User: The target is a SnoaL-like domain-containing protein from Actinomycetes.

Target sequence: MTQSNDTLFREFVEAFNTKDADRLAPYLHPDVVFHAYGDERVRGLDAVLDVWRGVFGTFAEIRFATVHQAVDGDVVIAEQVHGLGLPGRPVASVMNMAIYEIRDGRIAAWRDYTNPQYASTLVSG

Starting nanobody, numbered sequentially along the chain: QLQLVESGGGLVQAGGSMRLSCAASRNIDNYIMGWHRQAPGKQRELVAHIVYDSTTYADSVKGRFTISRDNTKNTVYLQMNSLKVEDTAVYYCAAQSLISFNAYWGQGTQVTVSS

In silico complex, binder last:
Amino acid sequence: MTQSNDTLFREFVEAFNTKDADRLAPYLHPDVVFHAYGDERVRGLDAVLDVWRGVFGTFAEIRFATVHQAVDGDVVIAEQVHGLGLPGRPVASVMNMAIYEIRDGRIAAWRDYTNPQYASTLVSG
Amino acid sequence: QLQLVESGGGLVQAGGSMRLSCAASRNIDNYIMGWHRQAPGKQRELVAHIVYDSTTYADSVKGRFTISRDNTKNTVYLQMNSLKVEDTAVYYCAAQSLISFNAYWGQGTQVTVSS
Repeated sequence: MTQSNDTLFREFVEAFNTKDADRLAPYLHPDVVFHAYGDERVRGLDAVLDVWRGVFGTFAEIRFATVHQAVDGDVVIAEQVHGLGLPGRPVASVMNMAIYEIRDGRIAAWRDYTNPQYASTLVSG
Repeated sequence: QLQLVESGGGLVQAGGSMRLSCAASRNIDNYIMGWHRQAPGKQRELVAHIVYDSTTYADSVKGRFTISRDNTKNTVYLQMNSLKVEDTAVYYCAAQSLISFNAYWGQGTQVTVSS
């Protein structure tokens, strides 16, 4: 049965697309670390949820879709398209790669990779 | 390590005006810049944010508050007009990276509106 980490991640993405940070909490380890490559690590459940509350409060449209997903034991690797639309602007499609480490049935590490200069040009339209 | 320093808070009479400033330690072009506030015993709430030409305001401040930014000075402003006692709060400057989504907060500045 592959309902473990593969299903966990698919459910996390669906919860993410509701734009409700409280819906993310069951999928995140209390000691979760979010790290966007090139920026500071964000440590702990409350701090990570606050990041996404800010994102959800800013963008009028957020649509994350997985292109490819692979599971290697307790590691999930995903290629995603991040649809991001500021109020009054078209939705930009931003490509993303990320690695997730699962511990105790929850995401404990979340490492995000993108091209920051290109992402900002797409979002600004 | 983006640092944010608020200034401009203080005591003001109801009906008055006040301008808050937030100086950032580096370039803010690719950040969502915003003001939040927290009144005693209440949760922190968004007041306004600005990203590029897009601004958003809480319903309670629409028409009274204006957020603006000067990227050449790495500074964000909140012009507060027609102030009410219920606007009394600690006001926090916030920056959220459009690239990493990481958020940074100032230490806050007190605004007190007297009747």

Expert: All structures and binding effects here are computed from modelled interfaces, not measured.

User: The first step is F101R. In the binder's CDR3, Phe101 rests against the target's Trp52, Val55 and Leu84. What happens?

Expert: Predicted affinity falls, and the arginine cannot be placed reliably. Its charge probably suits this hydrophobic patch poorly.

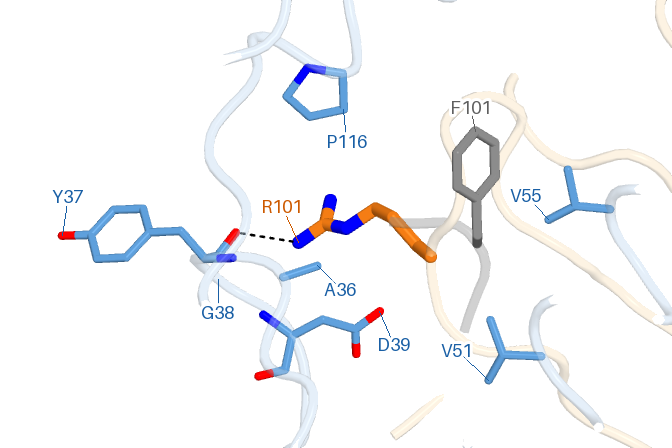
F101R, with the old side chain gray, the new one orange, and target residues including Asp39, Val51 and Val55 blue. The close-ups each come from a single predicted structure, whose polar contacts are dashed; the text follows the consensus of the predictions, so the two can differ.

User: What about D53G in CDR2? Asp53 only grazes the target's Arg89.

Expert: The predicted effect is negative. The new geometry is uncertain, but glycine may loosen the loop or forfeit a weak attraction to Arg89.

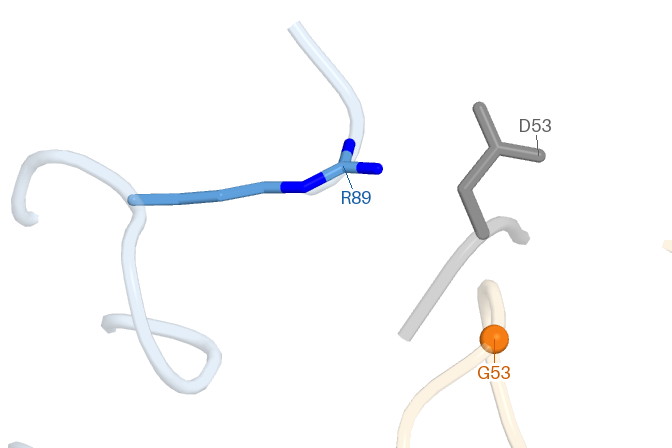
D53G beside target Arg89.

User: Asn102 in CDR3 meets the target's Asp39 and hydrogen-bonds to the Glu40 backbone. How does N102R fare?

Expert: It is less likely to bind, by the model, and no dependable arrangement emerges. Despite the acidic neighbors, arginine may be too long to reproduce that backbone bond.

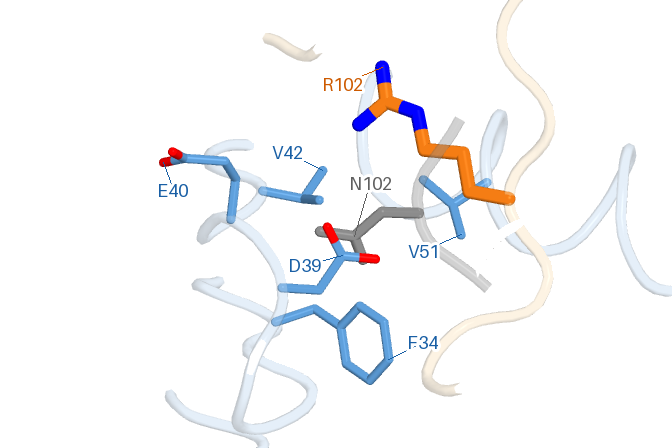
N102R near target Asp39, Glu40 and Val42.

User: And S100T? Ser100 in CDR3 touches and hydrogen-bonds to the target's Asp39.

Expert: Predicted affinity rises, so S100T enters the parent sequence. Threonine keeps the bond and also reaches target Ala36, probably through its extra methyl group. Binder Ile99 gains contact with target Ala119 and Ser120, although binder Gln1 loses a backbone bond to Glu40.

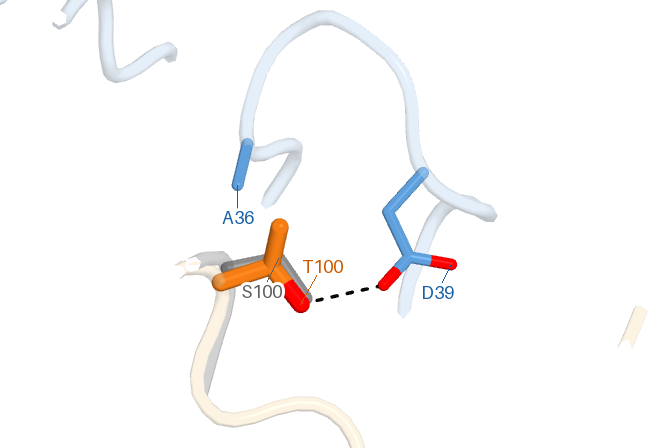
S100T with target Ala36 and Asp39.

User: With Thr100 against target Ala36 and bonded to Asp39, what does T100N do?

Expert: Predicted affinity decreases sharply. The model gives no trustworthy placement, but the site may need a compact hydroxyl side chain rather than a longer amide.

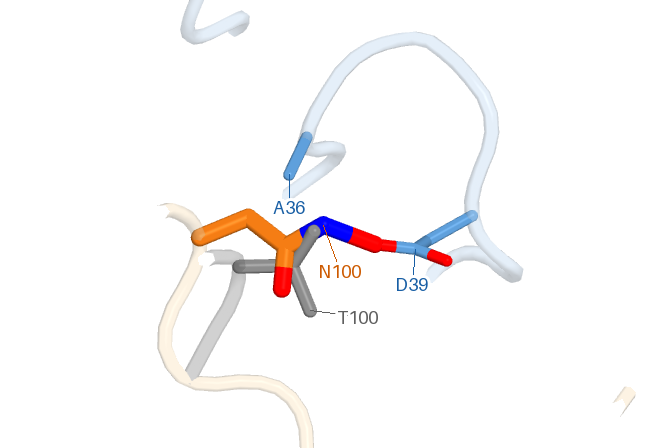
T100N with target Ala36 and Asp39.

User: Ala103 in CDR3 has no consistent contact with the target. What comes of A103R?

Expert: This swap is computed to be strongly favorable and joins the parent sequence. Arg103 forms a salt bridge with target Asp50, hydrogen-bonds to its backbone and lies against Gly54. The long, positive side chain apparently reaches a partner that alanine cannot.

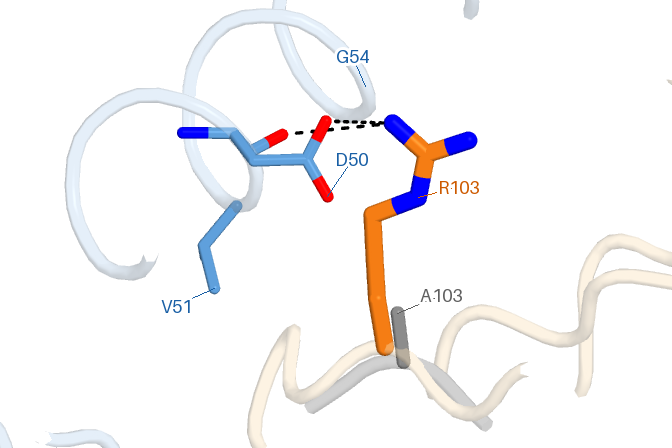
A103R with target Asp50, Val51 and Gly54.

User: Binder Phe101 now sits among target Trp52, Val55, Phe59 and Leu84. How about F101L?

Expert: Predicted affinity falls steeply. Leucine retains Trp52 and Val55 but loses Phe59 and Leu84, suggesting that it is too small to span the patch.

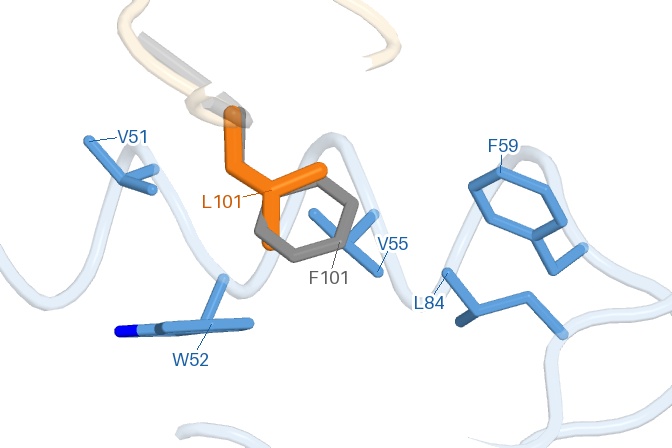
F101L amid target Trp52, Val55, Phe59 and Leu84.

User: Tyr104 in CDR3 hydrogen-bonds to target Asp39. What is the effect of Y104H?

Expert: Predicted affinity is about the same, and the parent sequence keeps tyrosine. Histidine makes no lasting target contact, so the tyrosine's bond may contribute little, as is common where water competes.

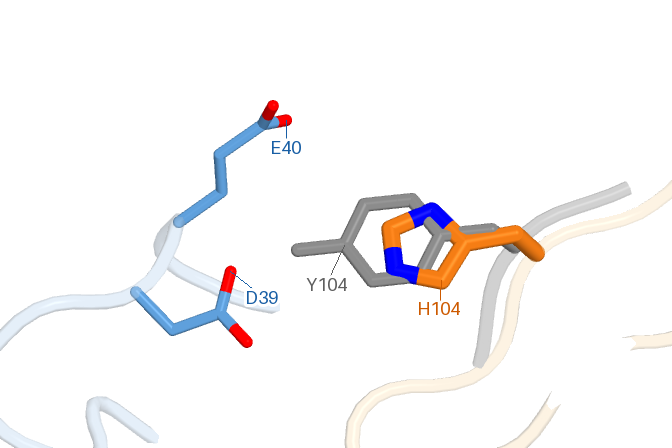
Y104H near target Asp39 and Glu40.

User: Next is Q96Y. Gln96 in CDR3 lies along target Gly54 and Val55 and hydrogen-bonds to the backbone at Val51 and Val55.

Expert: The predicted effect is strongly negative. Tyrosine has no well-defined position, perhaps because its rigid ring cannot fit so close to the target helix.

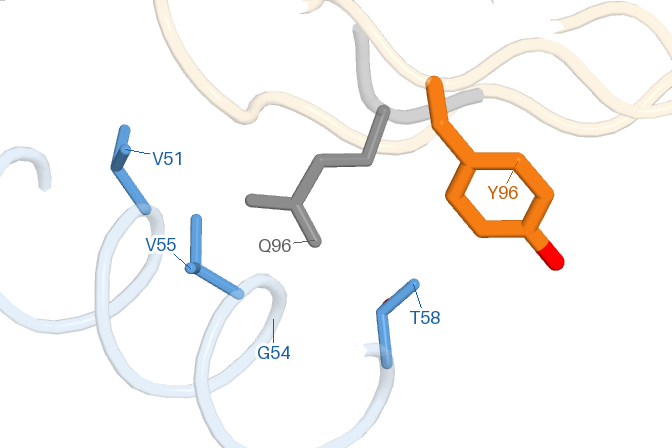
Q96Y beside target Val51, Gly54, Val55 and Thr58.

User: And Q96S, replacing that same helix-bonded glutamine?

Expert: Predicted affinity decreases. Serine merely brushes target Gly54, and the backbone bonds disappear. Glutamine seems to offer both the reach that serine lacks and a slimmer shape than tyrosine.

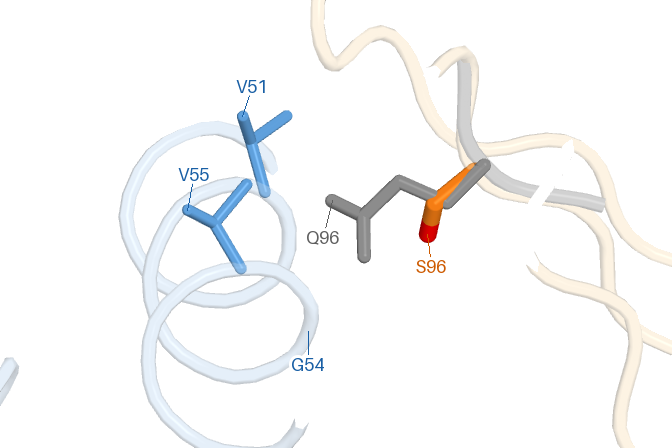
Q96S beside target Val51, Gly54 and Val55.

User: What does F101I do in place of the ring that contacts target Trp52, Val55, Phe59 and Leu84?

Expert: The variant is much less likely to bind, by the model. Isoleucine keeps Trp52 and Val55 but trades Phe59 and Leu84 for Phe34 and Val51. As with leucine, hydrophobicity alone appears not to replace the broad aromatic ring.

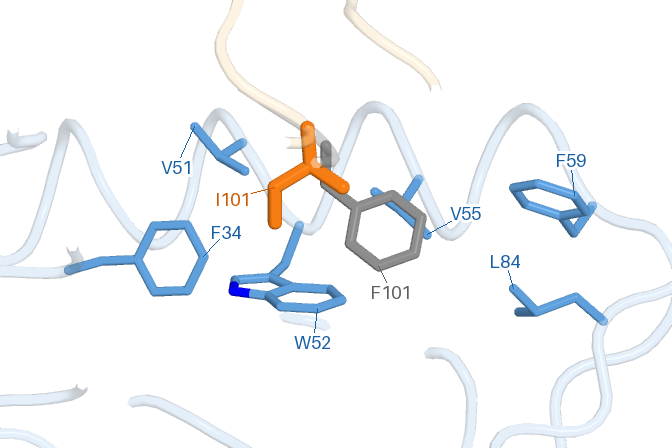
F101I amid target Phe34, Val51, Trp52, Val55, Phe59 and Leu84.

User: T100H changes the threonine that touches target Ala36 and bonds to Asp39. How does it compare?

Expert: It is computed to be highly unfavorable. Histidine keeps those partners and adds target Gly38 and a bond to the Tyr37 backbone. However, binder Phe101 loses Leu84 and binder Leu98 loses Val123, so the extra bulk may shift CDR3 off its hydrophobic contacts.

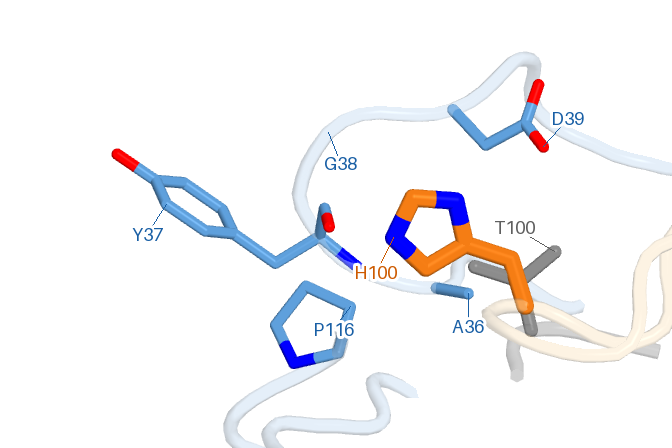
T100H with target Ala36, Tyr37, Gly38 and Asp39.

User: In CDR1, Ile32 leans on target Thr58. What happens with I32A?

Expert: Predicted affinity increases greatly, and I32A is carried forward. Alanine still touches Thr58, binder His49 gains a hydrogen bond to it, and binder Val51 and Ser54 reach target Pro87. Some contacts elsewhere drop away, but the smaller side chain probably lets CDR2 settle closer.

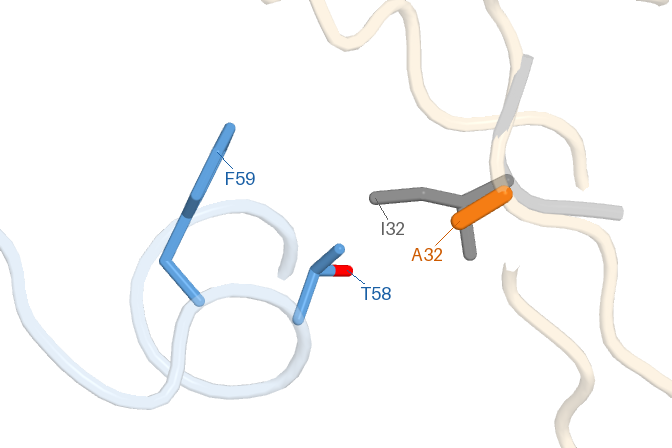
I32A beside target Thr58 and Phe59.

User: Binder Asn102 now hydrogen-bonds to both target Asp39 and the Glu40 backbone. What about N102D?

Expert: Predicted affinity falls a long way. Aspartate loses both bonds and only skims target Gly38, Asp39 and Glu40. The likely cause is that it gives up a hydrogen-bond donor and brings negative charge to an acidic loop.

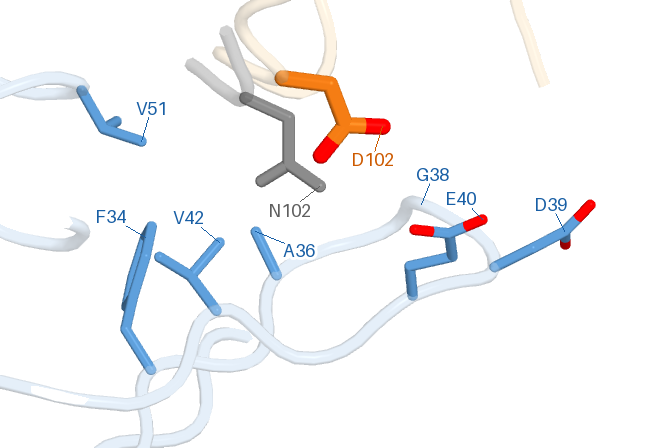
N102D near target Gly38, Asp39 and Glu40.

User: How does A32T fare, given that Ala32 sits against target Thr58?

Expert: The predicted effect is large and negative. Thr32 hydrogen-bonds to Thr58, but binder His49 loses its hold on that residue, and binder Asn30 loses its bond to target Ser120. Threonine branches near the backbone, like isoleucine, and may bring back the crowding.

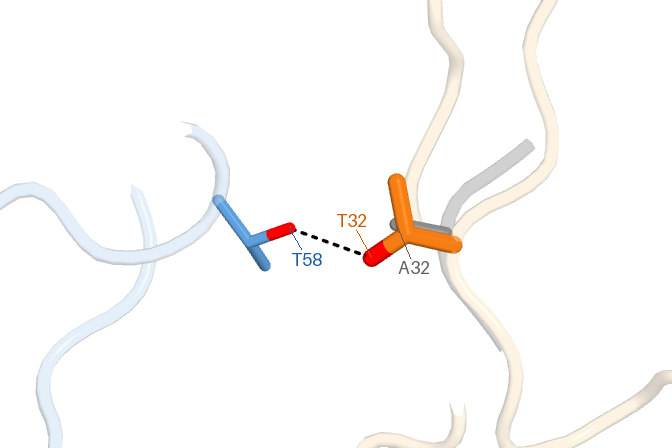
A32T beside target Thr58.

User: Tyr52 in CDR2 contacts target Leu86, Arg89 and Ser124. What does Y52P do?

Expert: Predicted affinity is essentially unchanged, so the parent sequence stays. Proline retains only Leu86 and binder Arg103 loses its salt bridge, while binder Asp53 moves against Arg89. These contacts do not readily explain the even result.

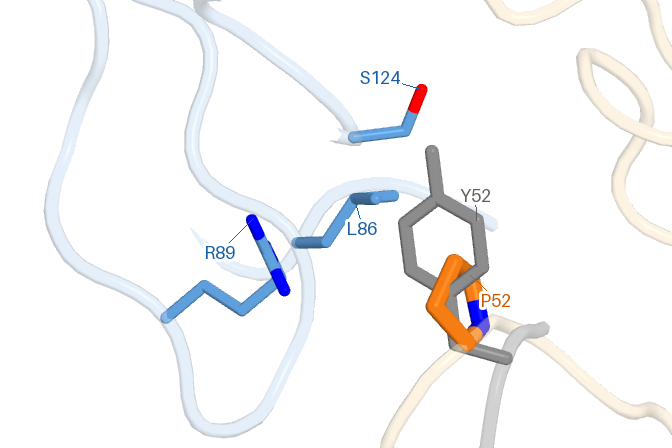
Y52P with target Leu86, Arg89 and Ser124.

User: Which variant ranks highest overall?

Expert: S100T+A103R+I32A, which has a confidently modelled interface and much higher predicted affinity than the start.

Its sequence: QLQLVESGGGLVQAGGSMRLSCAASRNIDNYAMGWHRQAPGKQRELVAHIVYDSTTYADSVKGRFTISRDNTKNTVYLQMNSLKVEDTAVYYCAAQSLITFNRYWGQGTQVTVSS

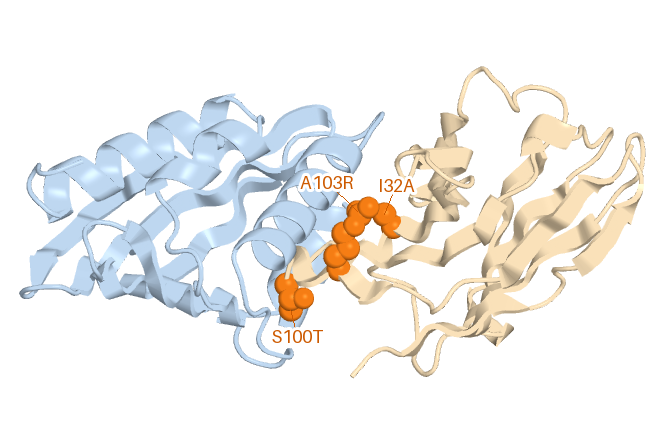
The whole complex, with the target pale blue, the binder pale orange and the S100T+A103R+I32A side chains as orange spheres.

User: What does this target want from a binder?

Expert: The predictions favor an interface carried by CDR3, with aromatic Phe101 spanning the target's Trp52, Val55, Phe59 and Leu84. Along the target helix, they favor a long, slim amide at binder position 96 and arginine at 103 to pair with Asp50. Near the target's Asp39 and Glu40, they prefer compact threonine at binder position 100 and neutral asparagine at 102. Outside CDR3, they favor small alanine at 32 and aspartate over glycine at 53, while positions 52 and 104 tolerate the swaps tried.

The predictions argue against aliphatic or charged replacements at 101, either charge at 102, larger side chains at 100, a short or bulky residue at 96, and branching at 32. A new hydrogen bond is not enough to raise predicted affinity when neighboring residues lose their fit.